# Mutations in a minibinder designed against 2-C-methyl-D-erythritol 4-phosphate cytidylyltransferase

The target was 2-C-methyl-D-erythritol 4-phosphate cytidylyltransferase from Propionibacteriales.

Target sequence: MSPHPYDVVDICAPVSGMVVEEGRGALPFHLIHGESLVAAAAWAAGEAGIDLIDQTVPWELVAERGEAVLLHDPLCPMTPPAFLARCADRAGVEDRIVVGVRPVTDTVKVVREQTLGETVDRDELLAICSPVVLPPSVVEDLFAAGGPLPSTDFLELVATLRERYGDERVEFVEAPPEARRVGSDEDIAVLAALTDPR

Starting binder sequence: SFGSFYFWKHLLRKLAKMSPEELEEFFDEIGLEEVLRELLRLIEEYKRGELDGKFEKELSQYSDEELDTLKEALEAYLERRR

Computed backbone of the complex, before any changes:
Amino acid sequence: MSPHPYDVVDICAPVSGMVVEEGRGALPFHLIHGESLVAAAAWAAGEAGIDLIDQTVPWELVAERGEAVLLHDPLCPMTPPAFLARCADRAGVEDRIVVGVRPVTDTVKVVREQTLGETVDRDELLAICSPVVLPPSVVEDLFAAGGPLPSTDFLELVATLRERYGDERVEFVEAPPEARRVGSDEDIAVLAALTDPR
Amino acid sequence: SFGSFYFWKHLLRKLAKMSPEELEEFFDEIGLEEVLRELLRLIEEYKRGELDGKFEKELSQYSDEELDTLKEALEAYLERRR
Repeated sequence: MSPHPYDVVDICAPVSGMVVEEGRGALPFHLIHGESLVAAAAWAAGEAGIDLIDQTVPWELVAERGEAVLLHDPLCPMTPPAFLARCADRAGVEDRIVVGVRPVTDTVKVVREQTLGETVDRDELLAICSPVVLPPSVVEDLFAAGGPLPSTDFLELVATLRERYGDERVEFVEAPPEARRVGSDEDIAVLAALTDPR
Repeated sequence: SFGSFYFWKHLLRKLAKMSPEELEEFFDEIGLEEVLRELLRLIEEYKRGELDGKFEKELSQYSDEELDTLKEALEAYLERRR
């Protein structure tokens, strides 16, 4: 019944995307609002205008498209399409790696979460969520030899990208509360309550 | 709720490469008996030549060995659950 929202930011250039479920066990196939997390994540990317790539496409062919690549974590199943589109556009326009993050205010949680805290004071520590958008130059450099991503763990991936390309090539963009990452059925229930369409 | 083609595509890809032991562990972890029953029905319809459209095309990408392993694991798991 509901039409798709029309308020999604237009992406100036084509952007390829992938929903990265590898390394996350069975949790991406659990349900939120009656949909699997992976399906919800894929829907959001599609609504953002991201051209989702079949996982059977070889990486060298992905790189040959000359497009930015948006990597979306299905454990962030409620990320708004508008946020994904904005991140994709920023990466393409500025030739920067763009990473979606959420603030973390609990020091114990920082130890347990995927956080990049060294350049941010304790009250503004950031948890990695989604997406990770690779601009075309980085896609070409990483994937021209047909190899896989350096990691499917986004914290490890971002750390590797910062080491390889420099901190100035990586932009952190704060995601809305709905974009939080889940790690358990309990987290899914909390997110479902936060995003209750009622 | 389980009808998203993208969901089935990702699920099939993940399961088709697993050993029987890996499948049993994964089925316990996922805990979605209704999903597993629907997957078994799709595989059975495919093997009988009764499936068409995009689901038939997706299943045709997997070897008979991969689908047989998955089918047998699904049958064993679901029989224990009744």

All structures and effects on binding described here were computed rather than measured, and are best read as plausible estimates.

## S1E/S4Y/L11M/F26S

Introducing S1E/S4Y/L11M/F26S into the starting binder decreased its predicted affinity for the target. Binder loop residues S1 and S4 had only grazed the target, whereas L11 in helix 1 had packed against target F29, and F26 in helix 2 against target A26 and F29. The variant could not be placed reliably on the target. Loss of the F26 ring was a plausible cause, although no mutation was isolated. The starting design remained the template, the best design so far and the basis for the next variant.

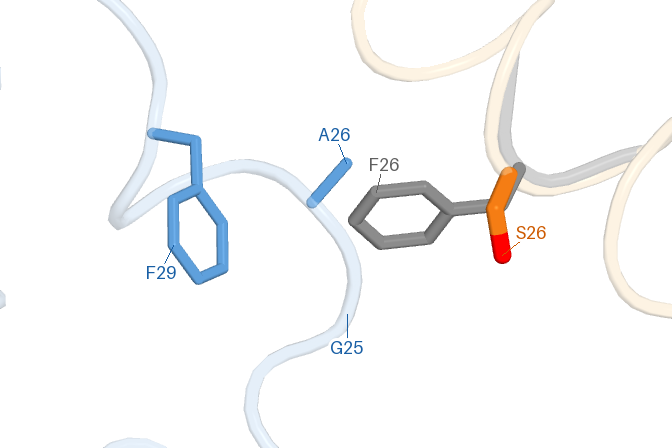
F26S near target G25, A26 and F29, with the variant overlaid on the template's pose, the old side chain in gray, the new one in orange and target residues in blue. Throughout, dashed lines are the polar contacts of just the one model drawn; the discussion ignores those that don't recur across predictions.

## G3F

When G3F was introduced into the template, modelled binding held steady. Binder G3, in the N-terminal loop, had made no consistent contact, whereas phenylalanine lay against target L31. The added hydrophobic contact brought no evident benefit, and the template was kept.

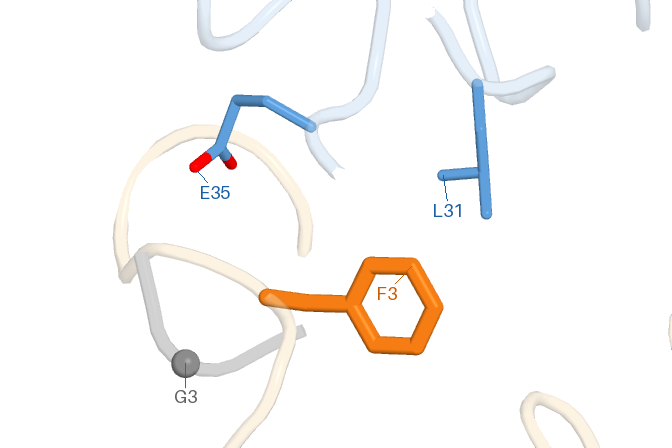
G3F with target L31 and E35.

## K14E

With K14E in the binder, predicted affinity fell. Binder K14, in helix 1, had rested against target F29, and the glutamate variant had no well-defined binding mode. Glutamate offers less aliphatic surface than lysine and brings negative charge toward target E21, which may have been more than the starting interface could tolerate. The mutation was discarded.

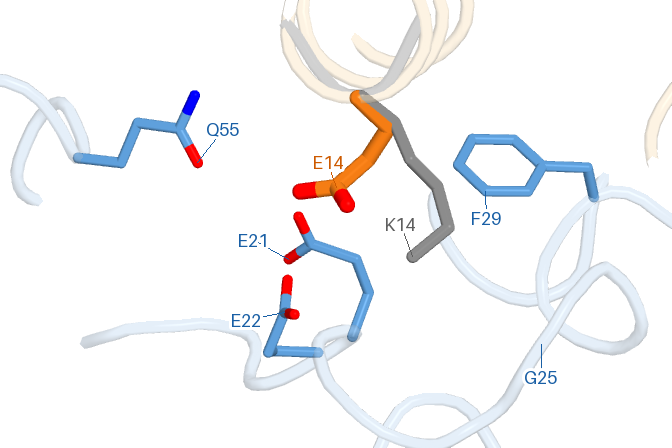
K14E overlaid on the template's pose, with target E21, E22, G25, F29 and Q55.

## R13K

Computed affinity following R13K was essentially unchanged. Binder R13, in helix 1, had hydrogen-bonded to target Q55 and packed against it. Lysine preserved these interactions and also reached target T56, suggesting that either long, basic side chain could serve. The template retained arginine.

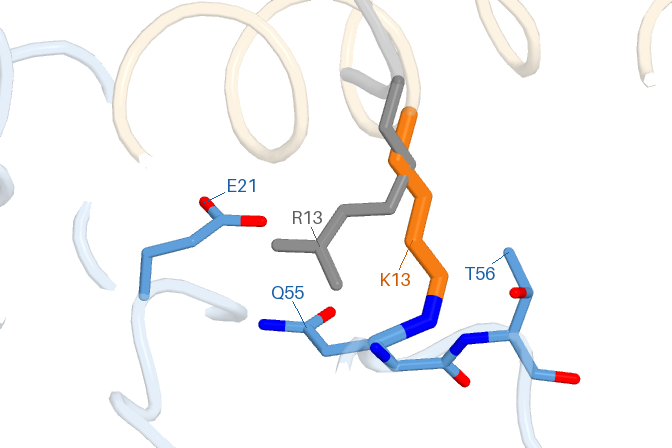
R13K with target E21, Q55 and T56.

## F26E

Introducing F26E lowered the binder's predicted affinity. The helix 2 phenylalanine had lain against target A26 and F29, and no dependable complex was obtained with glutamate in its place. Together with the earlier variant containing F26S, this suggested that the nonpolar target patch was poorly served by a polar or charged partner.

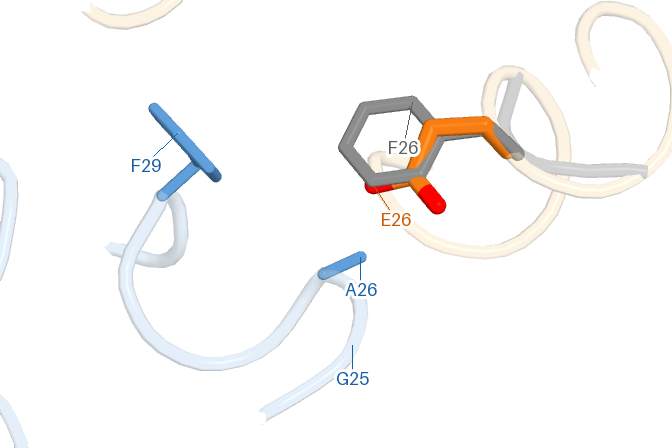
F26E overlaid on the template's pose, with target G25, A26 and F29.

## G3F/R13K/I30L/L32Q

When G3F/R13K/I30L/L32Q was introduced into the template, modelled binding improved. In binder helix 2, L30 kept the contact that I30 had made with target F29, and added packing against target A26 and a backbone hydrogen bond to target H30. Binder loop residue L32 had only skimmed target F29 and L31, whereas Q32 hydrogen-bonded to the F29 backbone. Binder F3 lightly touched target L31, binder K13 packed against target Q55 without the former hydrogen bond, and binder E29 lost its packing with target A26.

Because G3F and R13K had each been neutral alone, positions 30 and 32 were the likelier source of the gain, although a joint effect could not be excluded. This variant became the template, carrying all four mutations forward.

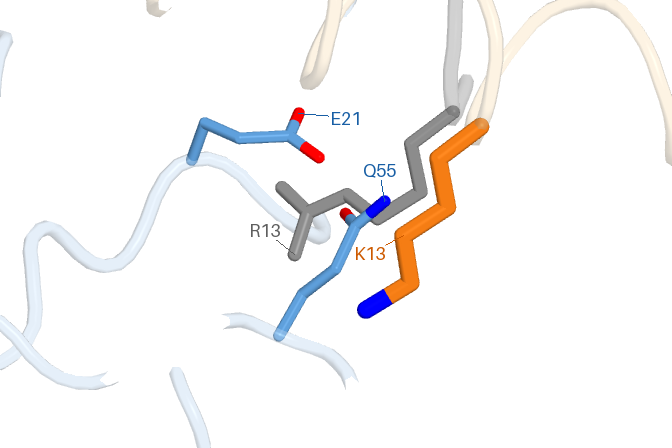
R13K within the combined variant, with target E21 and Q55.

## F2L

With F2L in the binder, predicted affinity held. Neither phenylalanine nor leucine at this loop position engaged the target consistently in the current background, which probably explained the tolerance. Packing between binder Y6 and target V38 was lost without apparent cost. The mutation was not adopted.

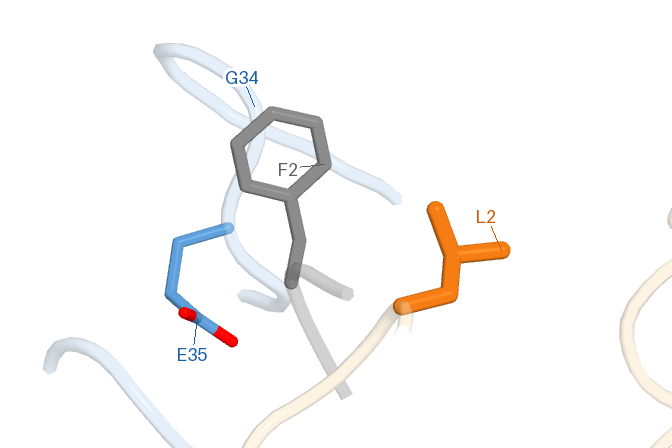
F2L with target G34 and E35.

## K13S

Expected affinity following K13S was about the same. Binder K13 had packed against target Q55, which the shorter serine scarcely reached, and the backbone hydrogen bond from binder L30 to target H30 also disappeared. Neither interaction therefore seemed essential. The template kept lysine.

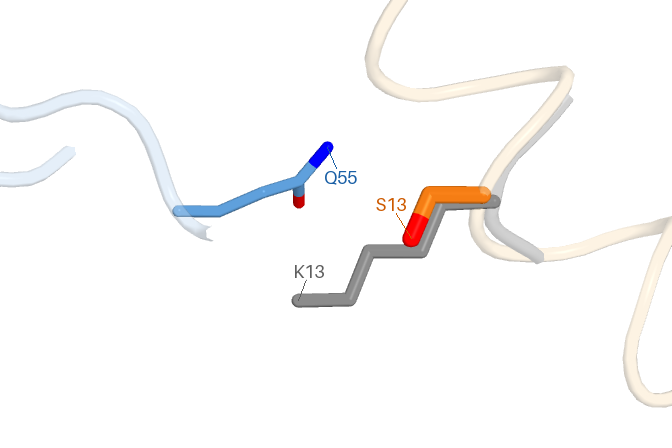
K13S with target Q55.

## K14W

Introducing K14W decreased the binder's computed affinity. In this template, binder K14 formed a salt bridge with target E21 and lay against target F29. The tryptophan variant found no convincing position on the target. Its rigid, bulky ring may not have fitted a space occupied by a slender, flexible chain, and the mutation was dropped.

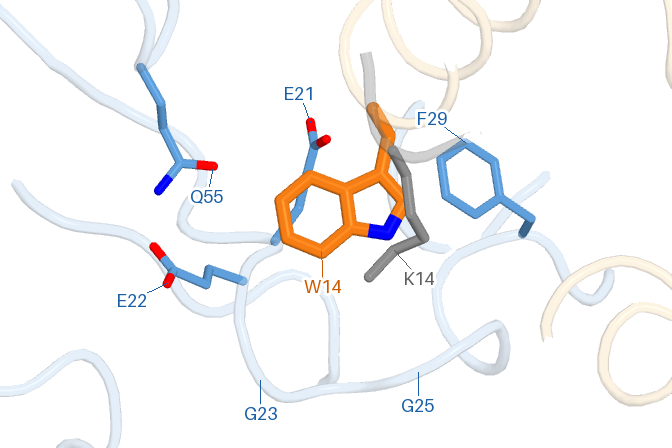
K14W with target E21, E22, G23, G25, F29 and Q55.

## K9Q

When K9Q was introduced into the template, predicted binding stayed level. The salt bridge between binder K9, in helix 1, and target D54 gave way to a hydrogen bond from glutamine to the same aspartate. A positive charge appeared unnecessary here, and the template was left as it was.

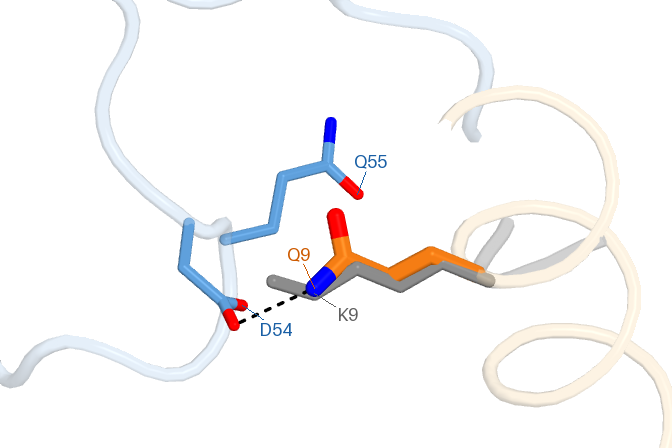
K9Q with target D54 and Q55.

## Q61N

With Q61N in the binder, modelled affinity was maintained. Binder Q61, in helix 4, had only brushed target T56, and the shorter asparagine made no persistent contact. So marginal an interaction had presumably contributed little. The mutation was not carried forward.

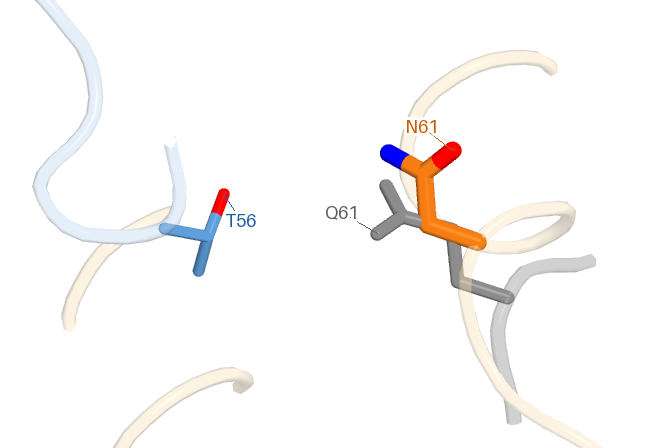
Q61N with target T56.

## K14E in the current template

Predicted affinity following K14E was, in this background, about unchanged. The salt bridge from binder K14 to target E21 was replaced by a close approach of like charges, yet glutamate packed against target E21 and F29, and binder K13 gained a hydrogen bond to target Q55.

The same mutation had been unfavorable in the starting design. The mutations adopted since then may have anchored the binder well enough to absorb the charge reversal. This tolerance also pointed to bulk, more than loss of charge, as the difficulty with K14W. The template retained K14.

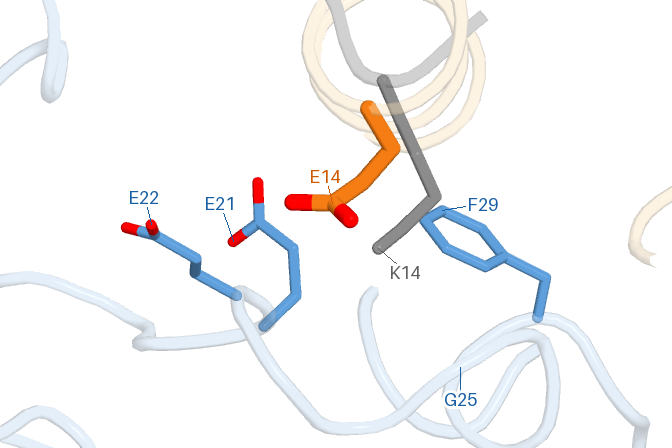
K14E with target E21, E22, G25 and F29.

## Q32M

Introducing Q32M increased the binder's predicted affinity. This loop position gave up its hydrogen bond to the backbone of target F29 and instead packed against target L31, while binder K13 gained a hydrogen bond to target Q55. Methionine is nonpolar, unbranched and flexible, and may have fitted against target L31 better than polar glutamine or the original branched leucine, which had barely reached it. The variant became the template.

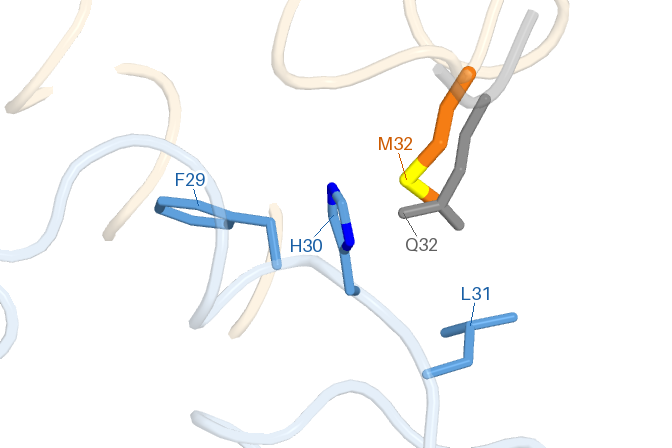
Q32M with target F29, H30 and L31.

## Y6V

When Y6V was introduced into the template, modelled binding improved greatly. Binder Y6, in helix 1, had contacted target V19, V38, A42 and L52 in the starting design, but in this template it packed only against A42. Valine preserved that contact, and binder H10, one helical turn away, gained packing against target V19 and a hydrogen bond to target E21.

The contacts at position 6 alone did not explain the gain. Removing the large aromatic ring may have let helix 1 settle so that H10 engaged more fully. The variant became the template.

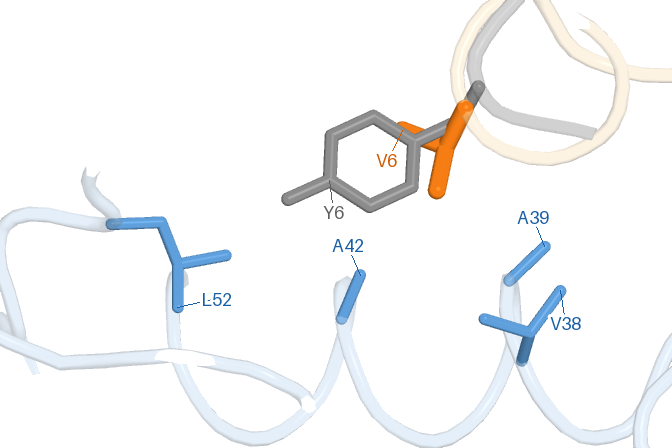
Y6V with target V38, A39, A42 and L52.

## K9M

With K9M in the binder, computed affinity held. Methionine gave up the salt bridge to target D54 and made only glancing contact with target Q55. As with K9Q, the ion pair appeared dispensable, perhaps because water competes effectively for charges at a protein surface. The template kept K9.

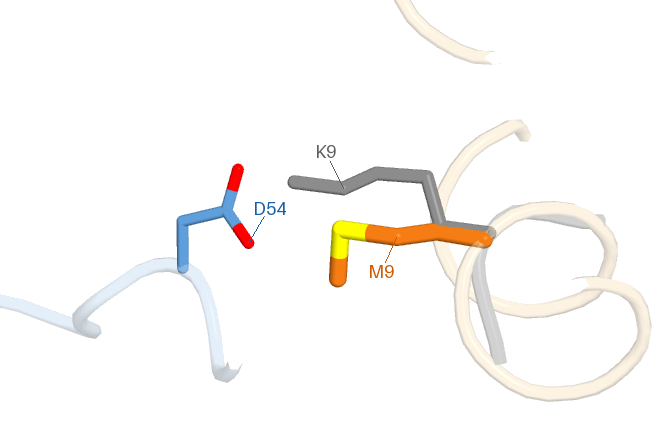
K9M with target D54.

## Final design and target preferences

The best design carried G3F/Y6V/R13K/I30L/L32M relative to the starting binder. It was predicted to bind far better than the start, and its interface was modelled with confidence.

Final binder sequence: SFFSFVFWKHLLKKLAKMSPEELEEFFDELGMEEVLRELLRLIEEYKRGELDGKFEKELSQYSDEELDTLKEALEAYLERRR

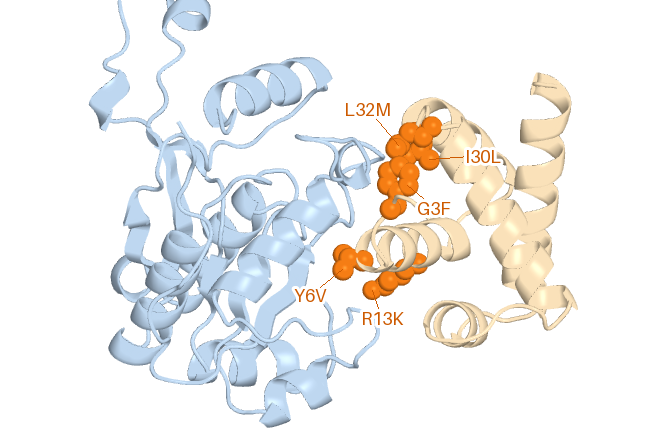
The final complex, with the target in pale blue, the binder in pale orange and side chains that differ from the start as orange spheres.

The predictions favored a largely hydrophobic surface around target F29, supplied by binder F7, H10, L11, K14, F26 and L30, with F26 and L30 also covering target A26. Binder F3 and M32 extended this surface to target L31, although only the methionine gave a gain on its own. At binder position 6, a small nonpolar valine against target A42 was strongly preferred to tyrosine, and binder H10 then engaged target V19, E21 and V38. The roles of binder F7, H10, L11 and L30 were inferred from contacts, as none was mutated alone.

The polar contacts were more permissive. Binder position 9, facing target D54, accepted lysine, glutamine or methionine, and position 13, facing target Q55, tolerated changes from arginine to lysine and from lysine to serine. Conservative changes at binder positions 2 and 61 made little difference. Lysine was the safest residue at binder position 14, where glutamate was tolerated in only one of the two backgrounds tested. The predictions argued against replacing binder F26 with a charged or, less certainly, a small polar residue, and against bulky aromatic side chains at binder positions 6 and 14.